The target is a thioesterase from Actinomycetota, a member of a family of enzymes that cleave thioester bonds. The sequence may be a single domain of the full protein.

Target sequence: MTLEQGLSASFDYSVREEDLSIALTSGDVPVLSTPRVIAWCEAATMAAIEGHISEQETTVGMRVRVDHVNPSGLGAMIRVSALLTRIDGRRLTFQVSAHDEHSQIAMGQVIRVIVHRQRFLERV

The binder is a nanobody, a single antibody domain that reaches its target mainly through three loops, CDR1, CDR2 and CDR3.

Starting binder sequence: QVQLVESGGALVQPGGSLRLSCAASGFTGRIIIMRWYRQAPGKEREWVAGMIGSPALISYEDSVKGRFTISRDDARNTVYLQMNSLKPEDTAVYYCNVDYYRQYWGQGTQVTVSS

Predicted complex (target, then binder):
């Protein structure tokens, strides 16, 4: 298991009613919510490093800087991708991107931190 | 059939420049992640540069930052690596890589930097 720059993952999602801003109460229109896009980006960052850190370790989100620049409606197909671009000790920097069928709908940066799973959970 | 074909590798003197190309074909959807790796004799393959998205977010390994430039021509489905100020330690086989639900690799193109 070797953590290295260049690790990546992508997922396809279909926008469902539960993903809409009105459903998440994060807005009042029936479009894909920004919190959901962020969650999908974080899921891609987790998948990018799956199997590359020990089972006693995990990563937790530290910072998300994502611009959600185009709206998507119910039933839109969204591809979300993450690329590990920098490793600074336990700090991992990912670039992320999301696209619908027509355009890039979101892009930005996610920072995750490697933590010891058991020790981290003891802090909550 | 998915295919990645690198070209442009050559023998060049220190301080010189080369432009590598990677032509991608056979993909049925949009390619979001494109990367360059390199492998020197007796060493592990290492990531050099990558791009994600369109418009792309671009990143480089520290030792090539400022000397190498990754770019893409979407009309030709081709990724480029412009390599300037080449050094002997840049000698390697350079590989194109695409992540499209799994990783696809080209065959590699040899770059040799030597007097």

Residues are numbered sequentially along each chain shown, not by an antibody scheme. Every structure and every outcome below is computed, not measured: a model predicts the interfaces and ranks them, and whether any of these designs binds in reality is unknown.

The starting design lies across a patch of target strands and one neighboring loop. In CDR1, binder Ile32 rests on target His99, Ile33 on target Ser81, and the side chain of Arg35 hydrogen-bonds to target Ser8 and to the backbone of target Gly6. In CDR2, Ile52 covers a mixed stretch from target Ser81 to Leu83 and from Gln95 to Ser97. In CDR3, Asp99 hydrogen-bonds to target Ser8, while Tyr101 reaches target Asp12 and Arg79. At the edge, framework residue Asp62 forms a salt bridge with target Arg86. Each trial edits the best design so far, called the parent sequence.

## Trial 1: Ile33 to Met

Ile33 sits in CDR1, where its branched hydrophobic side chain packs against target Ser81. The edit swaps it for Met, also hydrophobic but unbranched and more flexible. Introduced into the parent sequence, Ile33 to Met is predicted to produce a loss in binding to the target. The model finds no placement it trusts for the variant, so new contacts can't be read. Since greasiness is largely kept, side-chain shape may be what matters here.

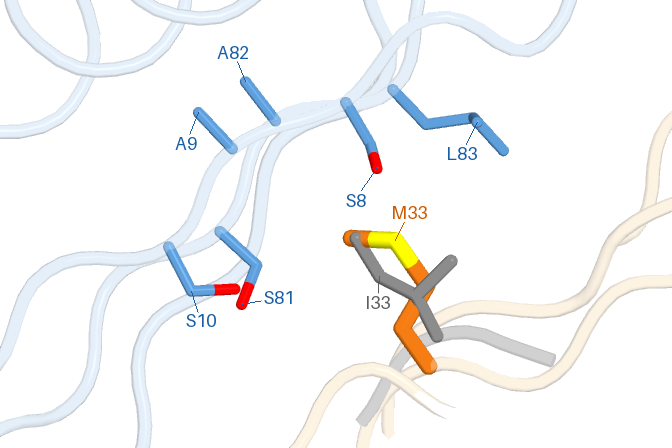
Ile33 to Met beside target Ser81, Ala82 and Leu83, with the old side chain in gray, the new one in orange and target residues in blue. In every panel, a dashed line is a polar contact in that particular model; the description keeps to bonds found in a majority of the models.

## Trial 2: Tyr100 to Lys

Tyr100, in CDR3, lays its aromatic ring against target Arg79. The edit puts a long, positively charged Lys there. The variant's engagement with the target likely fades, according to the model. Its predicted pose is too uncertain to give reliable contacts. A plausible reason is charge: Lys and target Arg79 are both positive and should repel, whereas a neutral ring can sit comfortably against Arg.

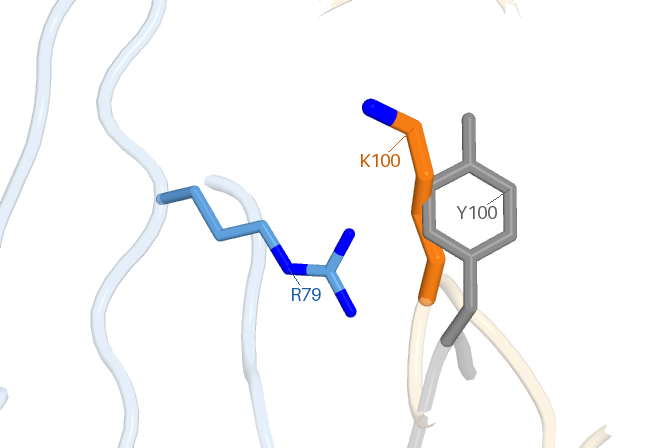
Tyr100 to Lys, drawn with target Arg79.

## Trial 3: Tyr101 to Thr

Next door in CDR3, Tyr101 both hydrogen-bonds to and packs against target Asp12 and Arg79. Thr keeps a hydroxyl group but is much smaller and has no ring. Judged against the parent sequence, the predicted effect of the edit on binding is a reduction. No dependable pose emerges to show what Thr touches. It may simply be too short to serve both target residues as Tyr does.

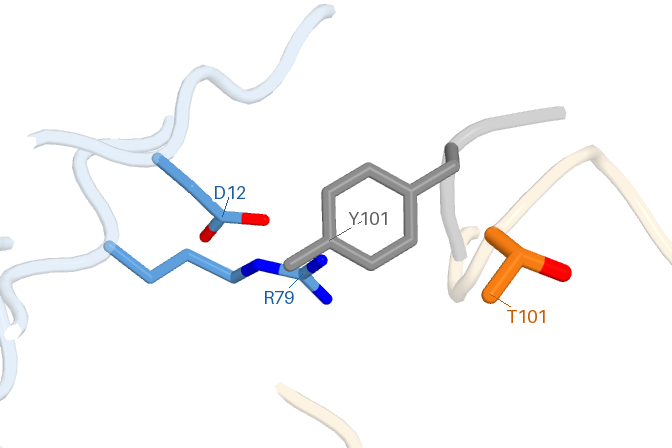
Tyr101 to Thr, drawn with target Asp12 and Arg79.

## Trial 4: Ile33 to Leu

This edit returns to Ile33 and its packing on target Ser81. Leu has the same atoms as Ile, but its branch lies one carbon farther from the backbone. In the Ile33 to Leu variant, the predicted interaction with the target is weakened. Again the model can't place the variant with confidence. As with Met, the side chain stays hydrophobic while its shape changes, which fits the idea that this spot is sensitive to shape.

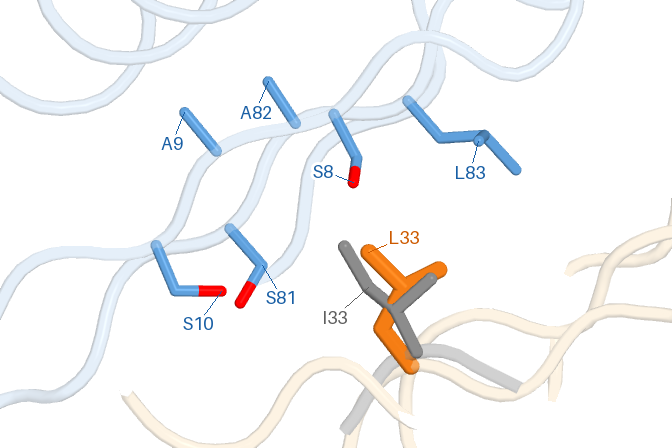
Ile33 to Leu, drawn with target Ser81, Ala82 and Leu83.

## Trial 5: Tyr101 to Lys

Tyr101, with its contacts to target Asp12 and Arg79, is now replaced by Lys, which has length and a positive charge but no ring. Introduced into the parent sequence, the edit is predicted to produce a loss in binding to the target. The variant's contacts can't be resolved. Lys could in principle attract target Asp12, but it would also face the like charge of target Arg79, and that conflict may contribute.

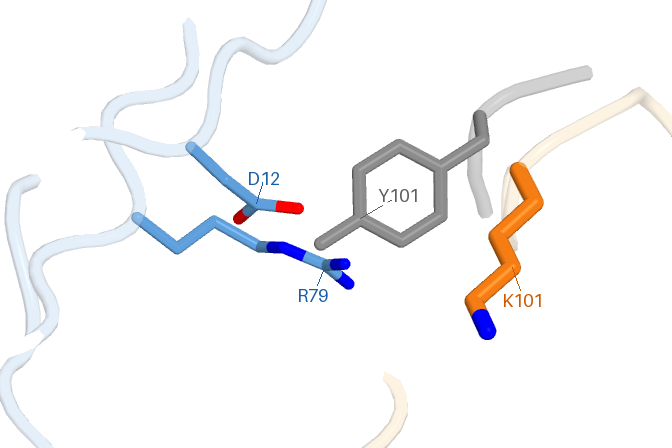
Tyr101 to Lys, drawn with target Asp12 and Arg79.

## Trial 6: Asp99 to Leu

Asp99, at the start of the CDR3 contacts, hydrogen-bonds to target Ser8. Leu is similar in size but entirely nonpolar. The Asp99 to Leu variant's engagement with the target likely fades in the model's estimate. No trustworthy pose is available for it. The likely cost is plain: a Leu side chain can't hydrogen-bond, so the polar Ser8 would lose its partner.

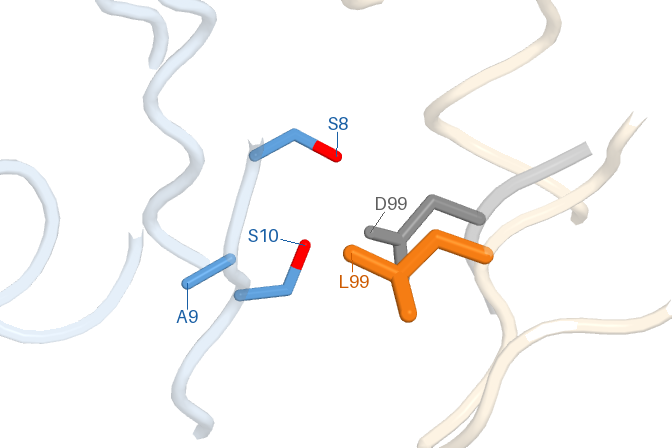
Asp99 to Leu, drawn with target Ser8, Ala9 and Ser10.

## Trial 7: Gly53 to Lys

Gly53 lies in CDR2 and has no side chain beyond a hydrogen. It makes only marginal contact with target Ser97, His99 and Gln104. Lys adds a long, charged chain at this close approach. The predicted effect on binding, judged against the parent sequence, is a reduction. The model offers no firm position for the new Lys. Its bulk may crowd a place where the loop and target already run close together.

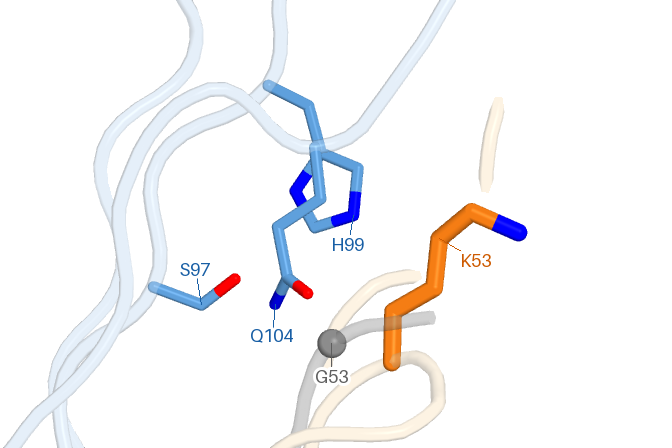
Gly53 to Lys, laid onto the parent's pose, with target Ser97, His99 and Gln104.

## Trial 8: Ile32 to Leu

Ile32, in CDR1, packs against target His99. As in trial 4, the edit to Leu keeps size and hydrophobicity and moves the branch point. In this variant the interaction with the target is weakened, by the model's prediction. The new contacts remain unresolved. With so little else changed, the different side-chain shape is the likeliest cause, though nothing in the contacts confirms it.

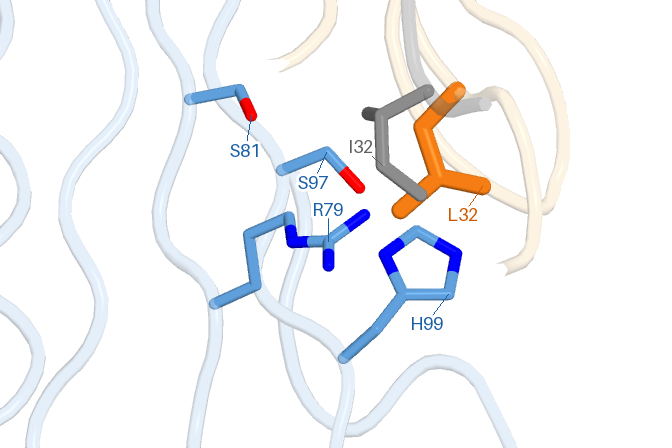
Ile32 to Leu, laid onto the parent's pose, with target Arg79, Ser81, Ser97 and His99.

## Trial 9: Leu57 to Thr

Leu57, toward the end of CDR2, packs on target Gln95 and Gly108. Thr is smaller and carries a hydroxyl group. Introduced into the parent sequence, the edit is predicted to produce a gain in binding to the target, and it is carried forward. Thr57 still packs on target Gln95 but no longer on Gly108. Contact area shrinks, so the benefit may come from placing a more polar side chain beside the polar Gln95.

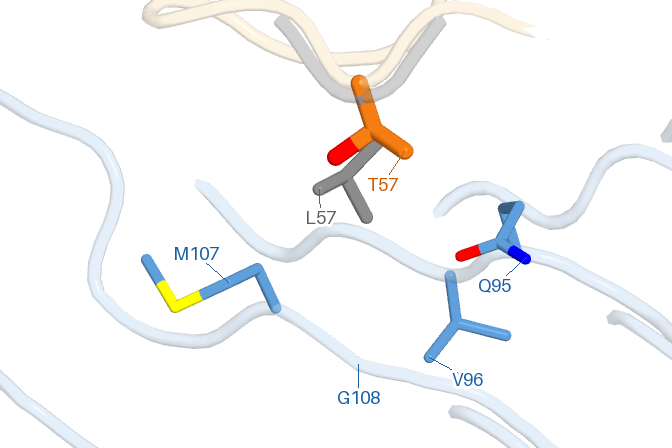
Leu57 to Thr, drawn with target Gln95, Val96, Met107 and Gly108.

## Trial 10: Ile58 to Pro

Ile58 follows directly in CDR2 and has no lasting contact with the target. Pro, whose side chain closes back onto the backbone, takes its place. The variant's engagement with the target likely intensifies, and by a large margin in the prediction. Pro58 joins Thr57 in the parent sequence. It doesn't touch the target steadily either, so contacts don't explain the gain. Pro restricts the backbone, and a better-held loop is one possible reason.

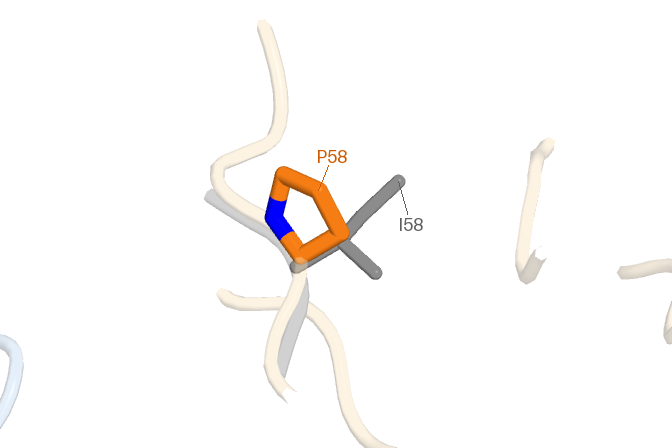
Ile58 to Pro, with no target residue close enough to be drawn.

## Trial 11: Pro55 to Met

Pro55, at the tip of CDR2, packs on target Gln104. Met is longer, flexible and hydrophobic. Judged against the parent sequence, the predicted effect of this edit on binding is a large reduction. The model no longer yields a pose worth reading. Met should have ample reach toward Gln104, so the loss may instead reflect the missing rigidity of Pro in this loop.

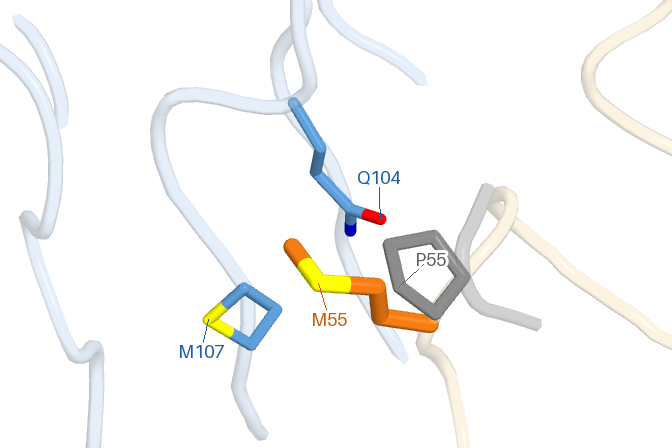
Pro55 to Met, drawn with target Gln104 and Met107.

## Trial 12: Ile52 to Pro

Ile52 is the broadest hydrophobic contact of CDR2, packing across target Ser81, Ala82, Leu83, Gln95, Val96 and Ser97. Pro is smaller and fixes the backbone differently. In the Ile52 to Pro variant, the interaction with the target is predicted to be greatly weakened. Its placement is too doubtful to list contacts. Pro probably can't cover the same broad surface, and its constraint may also disturb the backbone here.

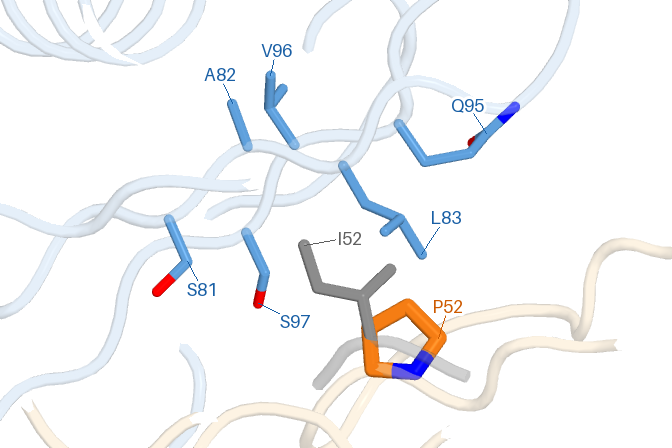
Ile52 to Pro, laid onto the parent's pose, with target Ser81, Ala82, Leu83, Gln95, Val96 and Ser97.

## Trial 13: Pro55 to Gln

Pro55 and its packing on target Gln104 come up again, this time with Gln, a polar and flexible side chain. Introduced into the parent sequence, the edit is predicted to produce a large loss in binding to the target. The pose is again unreliable. Met and Gln differ in polarity but both lack the ring that stiffens Pro, which makes loop rigidity a reasonable, unproven explanation for both results.

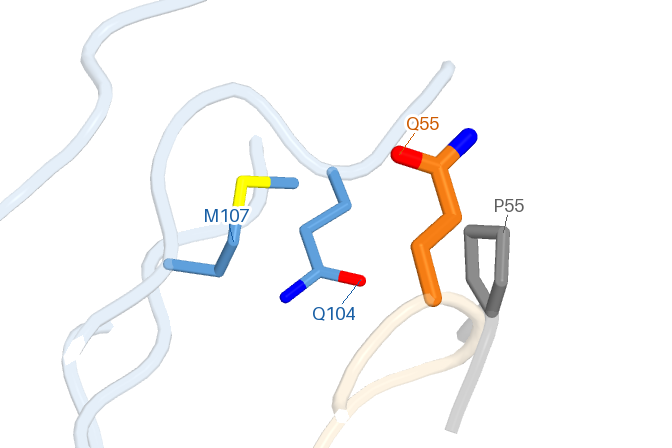
Pro55 to Gln, drawn with target Gln104 and Met107.

## Trial 14: Arg35 to Gln

Arg35, in CDR1, packs on target Gly6, and its side chain hydrogen-bonds to the Gly6 backbone and to target Ser8. Gln is shorter and uncharged but still polar. The variant's engagement with the target likely intensifies, and the edit enters the parent sequence. Gln35 keeps both Gly6 contacts and gives up Ser8. Elsewhere, the backbone of Arg30 hydrogen-bonds to target Arg79, and Ile33 now packs on target Leu83. Arg35 had no acidic partner among its contacts, so its charge may have been of little use.

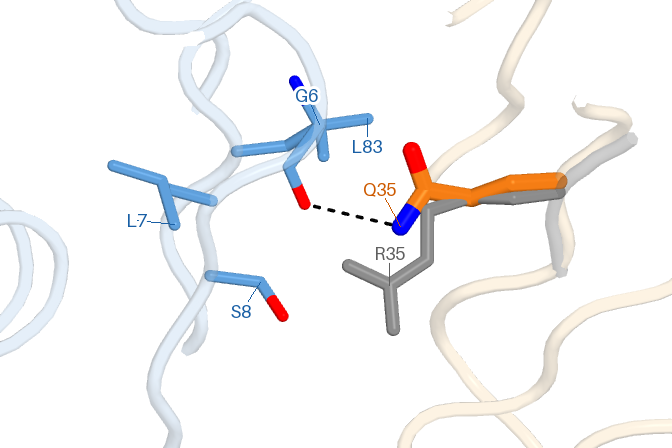
Arg35 to Gln, drawn with target Gly6, Leu7, Ser8 and Leu83.

## Trial 15: Tyr101 to Asn

Tyr101 still hydrogen-bonds to and packs on target Asp12 and Arg79. Asn is polar but much smaller. Judged against the parent sequence, the predicted effect on binding is neutral, and the edit is not kept. Asn101 holds no steady target contact. The Arg30 backbone bond to target Arg79 goes too, but the Tyr100 backbone now bonds to Arg79 and Asp99 packs on target Ser8. These gains may offset the losses, so the Tyr101 contacts look less indispensable in this parent.

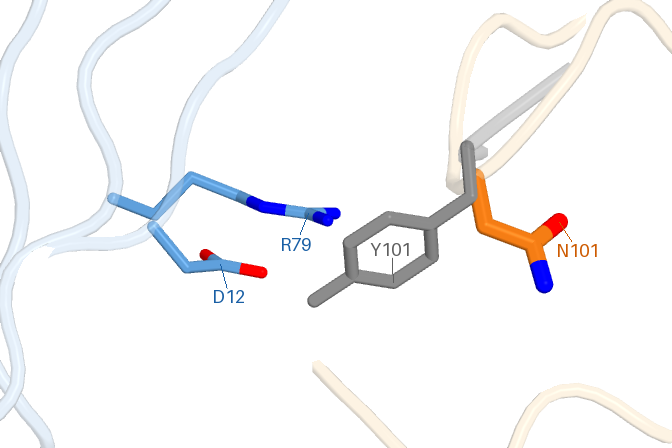
Tyr101 to Asn, drawn with target Asp12 and Arg79.

## Trial 16: Ile33 to Phe

In the current parent, Ile33 packs on both target Ser81 and Leu83. Phe keeps the hydrophobic character but brings a larger, flat aromatic ring. In this variant, the interaction with the target is predicted to be greatly weakened. No credible pose shows where the ring goes. The space that suits Ile may be too tight for it.

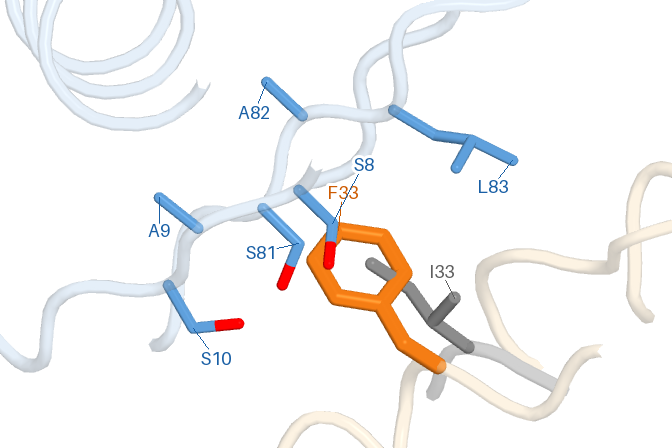
Ile33 to Phe, drawn with target Ser81, Ala82 and Leu83.

## Trial 17: Ile33 to Leu

The Leu swap from trial 4 is repeated in the newer parent, where Ile33 touches target Ser81 and Leu83. Introduced here, it is again predicted to produce a loss in binding to the target. This time the contacts are readable. Leu33 packs on target Ser8 and Leu83, and the side chain of Tyr37 gains a hydrogen bond to the Gly6 backbone. However, Trp47 loses its packing on target Thr85, and Ile52 loses Leu83. The moved branch may unsettle the neighboring packing.

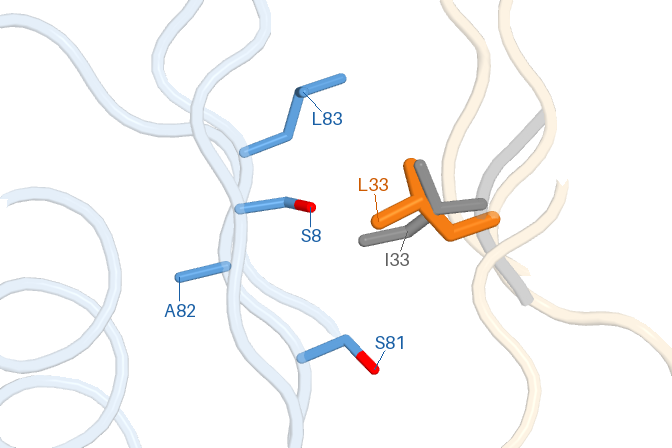
Ile33 to Leu in the newer parent, drawn with target Ser8, Ser81, Ala82 and Leu83.

## Trial 18: Met51 to Trp

Met51, in CDR2, only grazes target Leu83. Trp is far bulkier and aromatic. The Met51 to Trp variant's engagement with the target likely fades, by the model's estimate. Trp51 has the same slight contact with Leu83, so the extra size buys nothing there, while the Arg30 backbone loses its hydrogen bond to target Arg79. The added bulk may shift the binder a little.

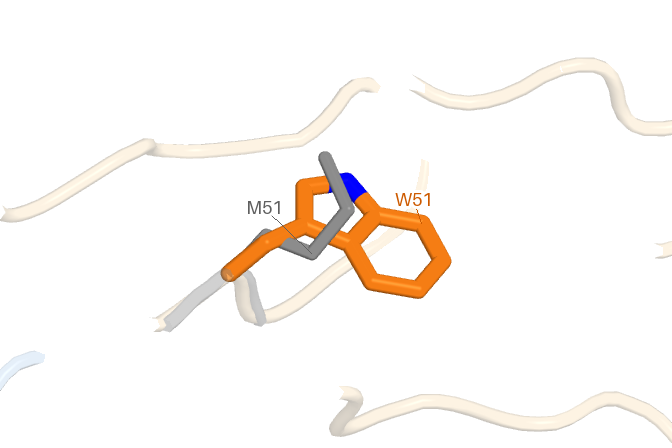
Met51 to Trp, with no target residue close enough to be drawn.

## Trial 19: Ser59 to Asp

Ser59, just past Pro58, packs on target Thr85. Asp is slightly larger and negatively charged. Judged against the parent sequence, the predicted effect of Ser59 to Asp on binding is a reduction. Asp59 keeps the packing and adds a hydrogen bond to Thr85, so the contacts alone don't explain the result. One possibility is that the cost of partly burying a charge outweighs the new bond.

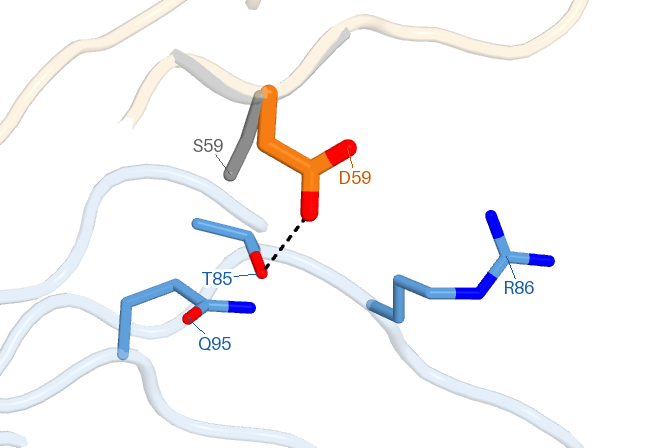
Ser59 to Asp, drawn with target Thr85, Arg86 and Gln95.

## What this target wants from a binder

The best design overall is the parent left by trial 14, which carries Leu57 to Thr, Ile58 to Pro and Arg35 to Gln. It is predicted to bind far better than the starting design.

Final binder sequence: QVQLVESGGALVQPGGSLRLSCAASGFTGRIIIMQWYRQAPGKEREWVAGMIGSPATPSYEDSVKGRFTISRDDARNTVYLQMNSLKPEDTAVYYCNVDYYRQYWGQGTQVTVSS

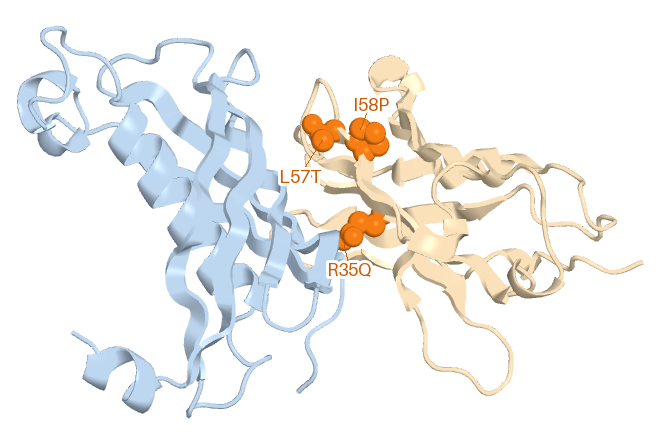
The whole final complex, with the target in pale blue, the binder in pale orange and the side chains that differ from the start as orange spheres.

The predictions favor a binder that matches a mostly polar patch with a small hydrophobic center. Ile52 carries that center, covering target Ala82, Leu83 and Val96 along with their polar neighbors, and Pro is a poor substitute. Ile33 supports it. Met, Leu and Phe all fare worse there, so the position seems to want the particular shape of Ile rather than just any greasy side chain. Ile32, against target His99, also does better than Leu.

Around the center, modest polar groups do well. Gln35 holds target Gly6 without a charge, Thr57 suits target Gln95, and Ser59 beside target Thr85 is favored over Asp even though Asp adds a hydrogen bond. Asp99 should remain able to hydrogen-bond to target Ser8.

Near target Arg79, the predictions disfavor Lys at both 100 and 101. Tyr101 remains a sound choice, but with doubt: Thr and Lys lose ground in the original parent, while Asn breaks even in a later one.

The CDR2 loop deserves care beyond its contacts. The predictions favor Pro at 55 and 58, possibly for rigidity, but not at 52. They also favor leaving Gly53 small and Met51 free of extra bulk. The salt bridge from Asp62 to target Arg86 persists in the final design, though no trial tests it.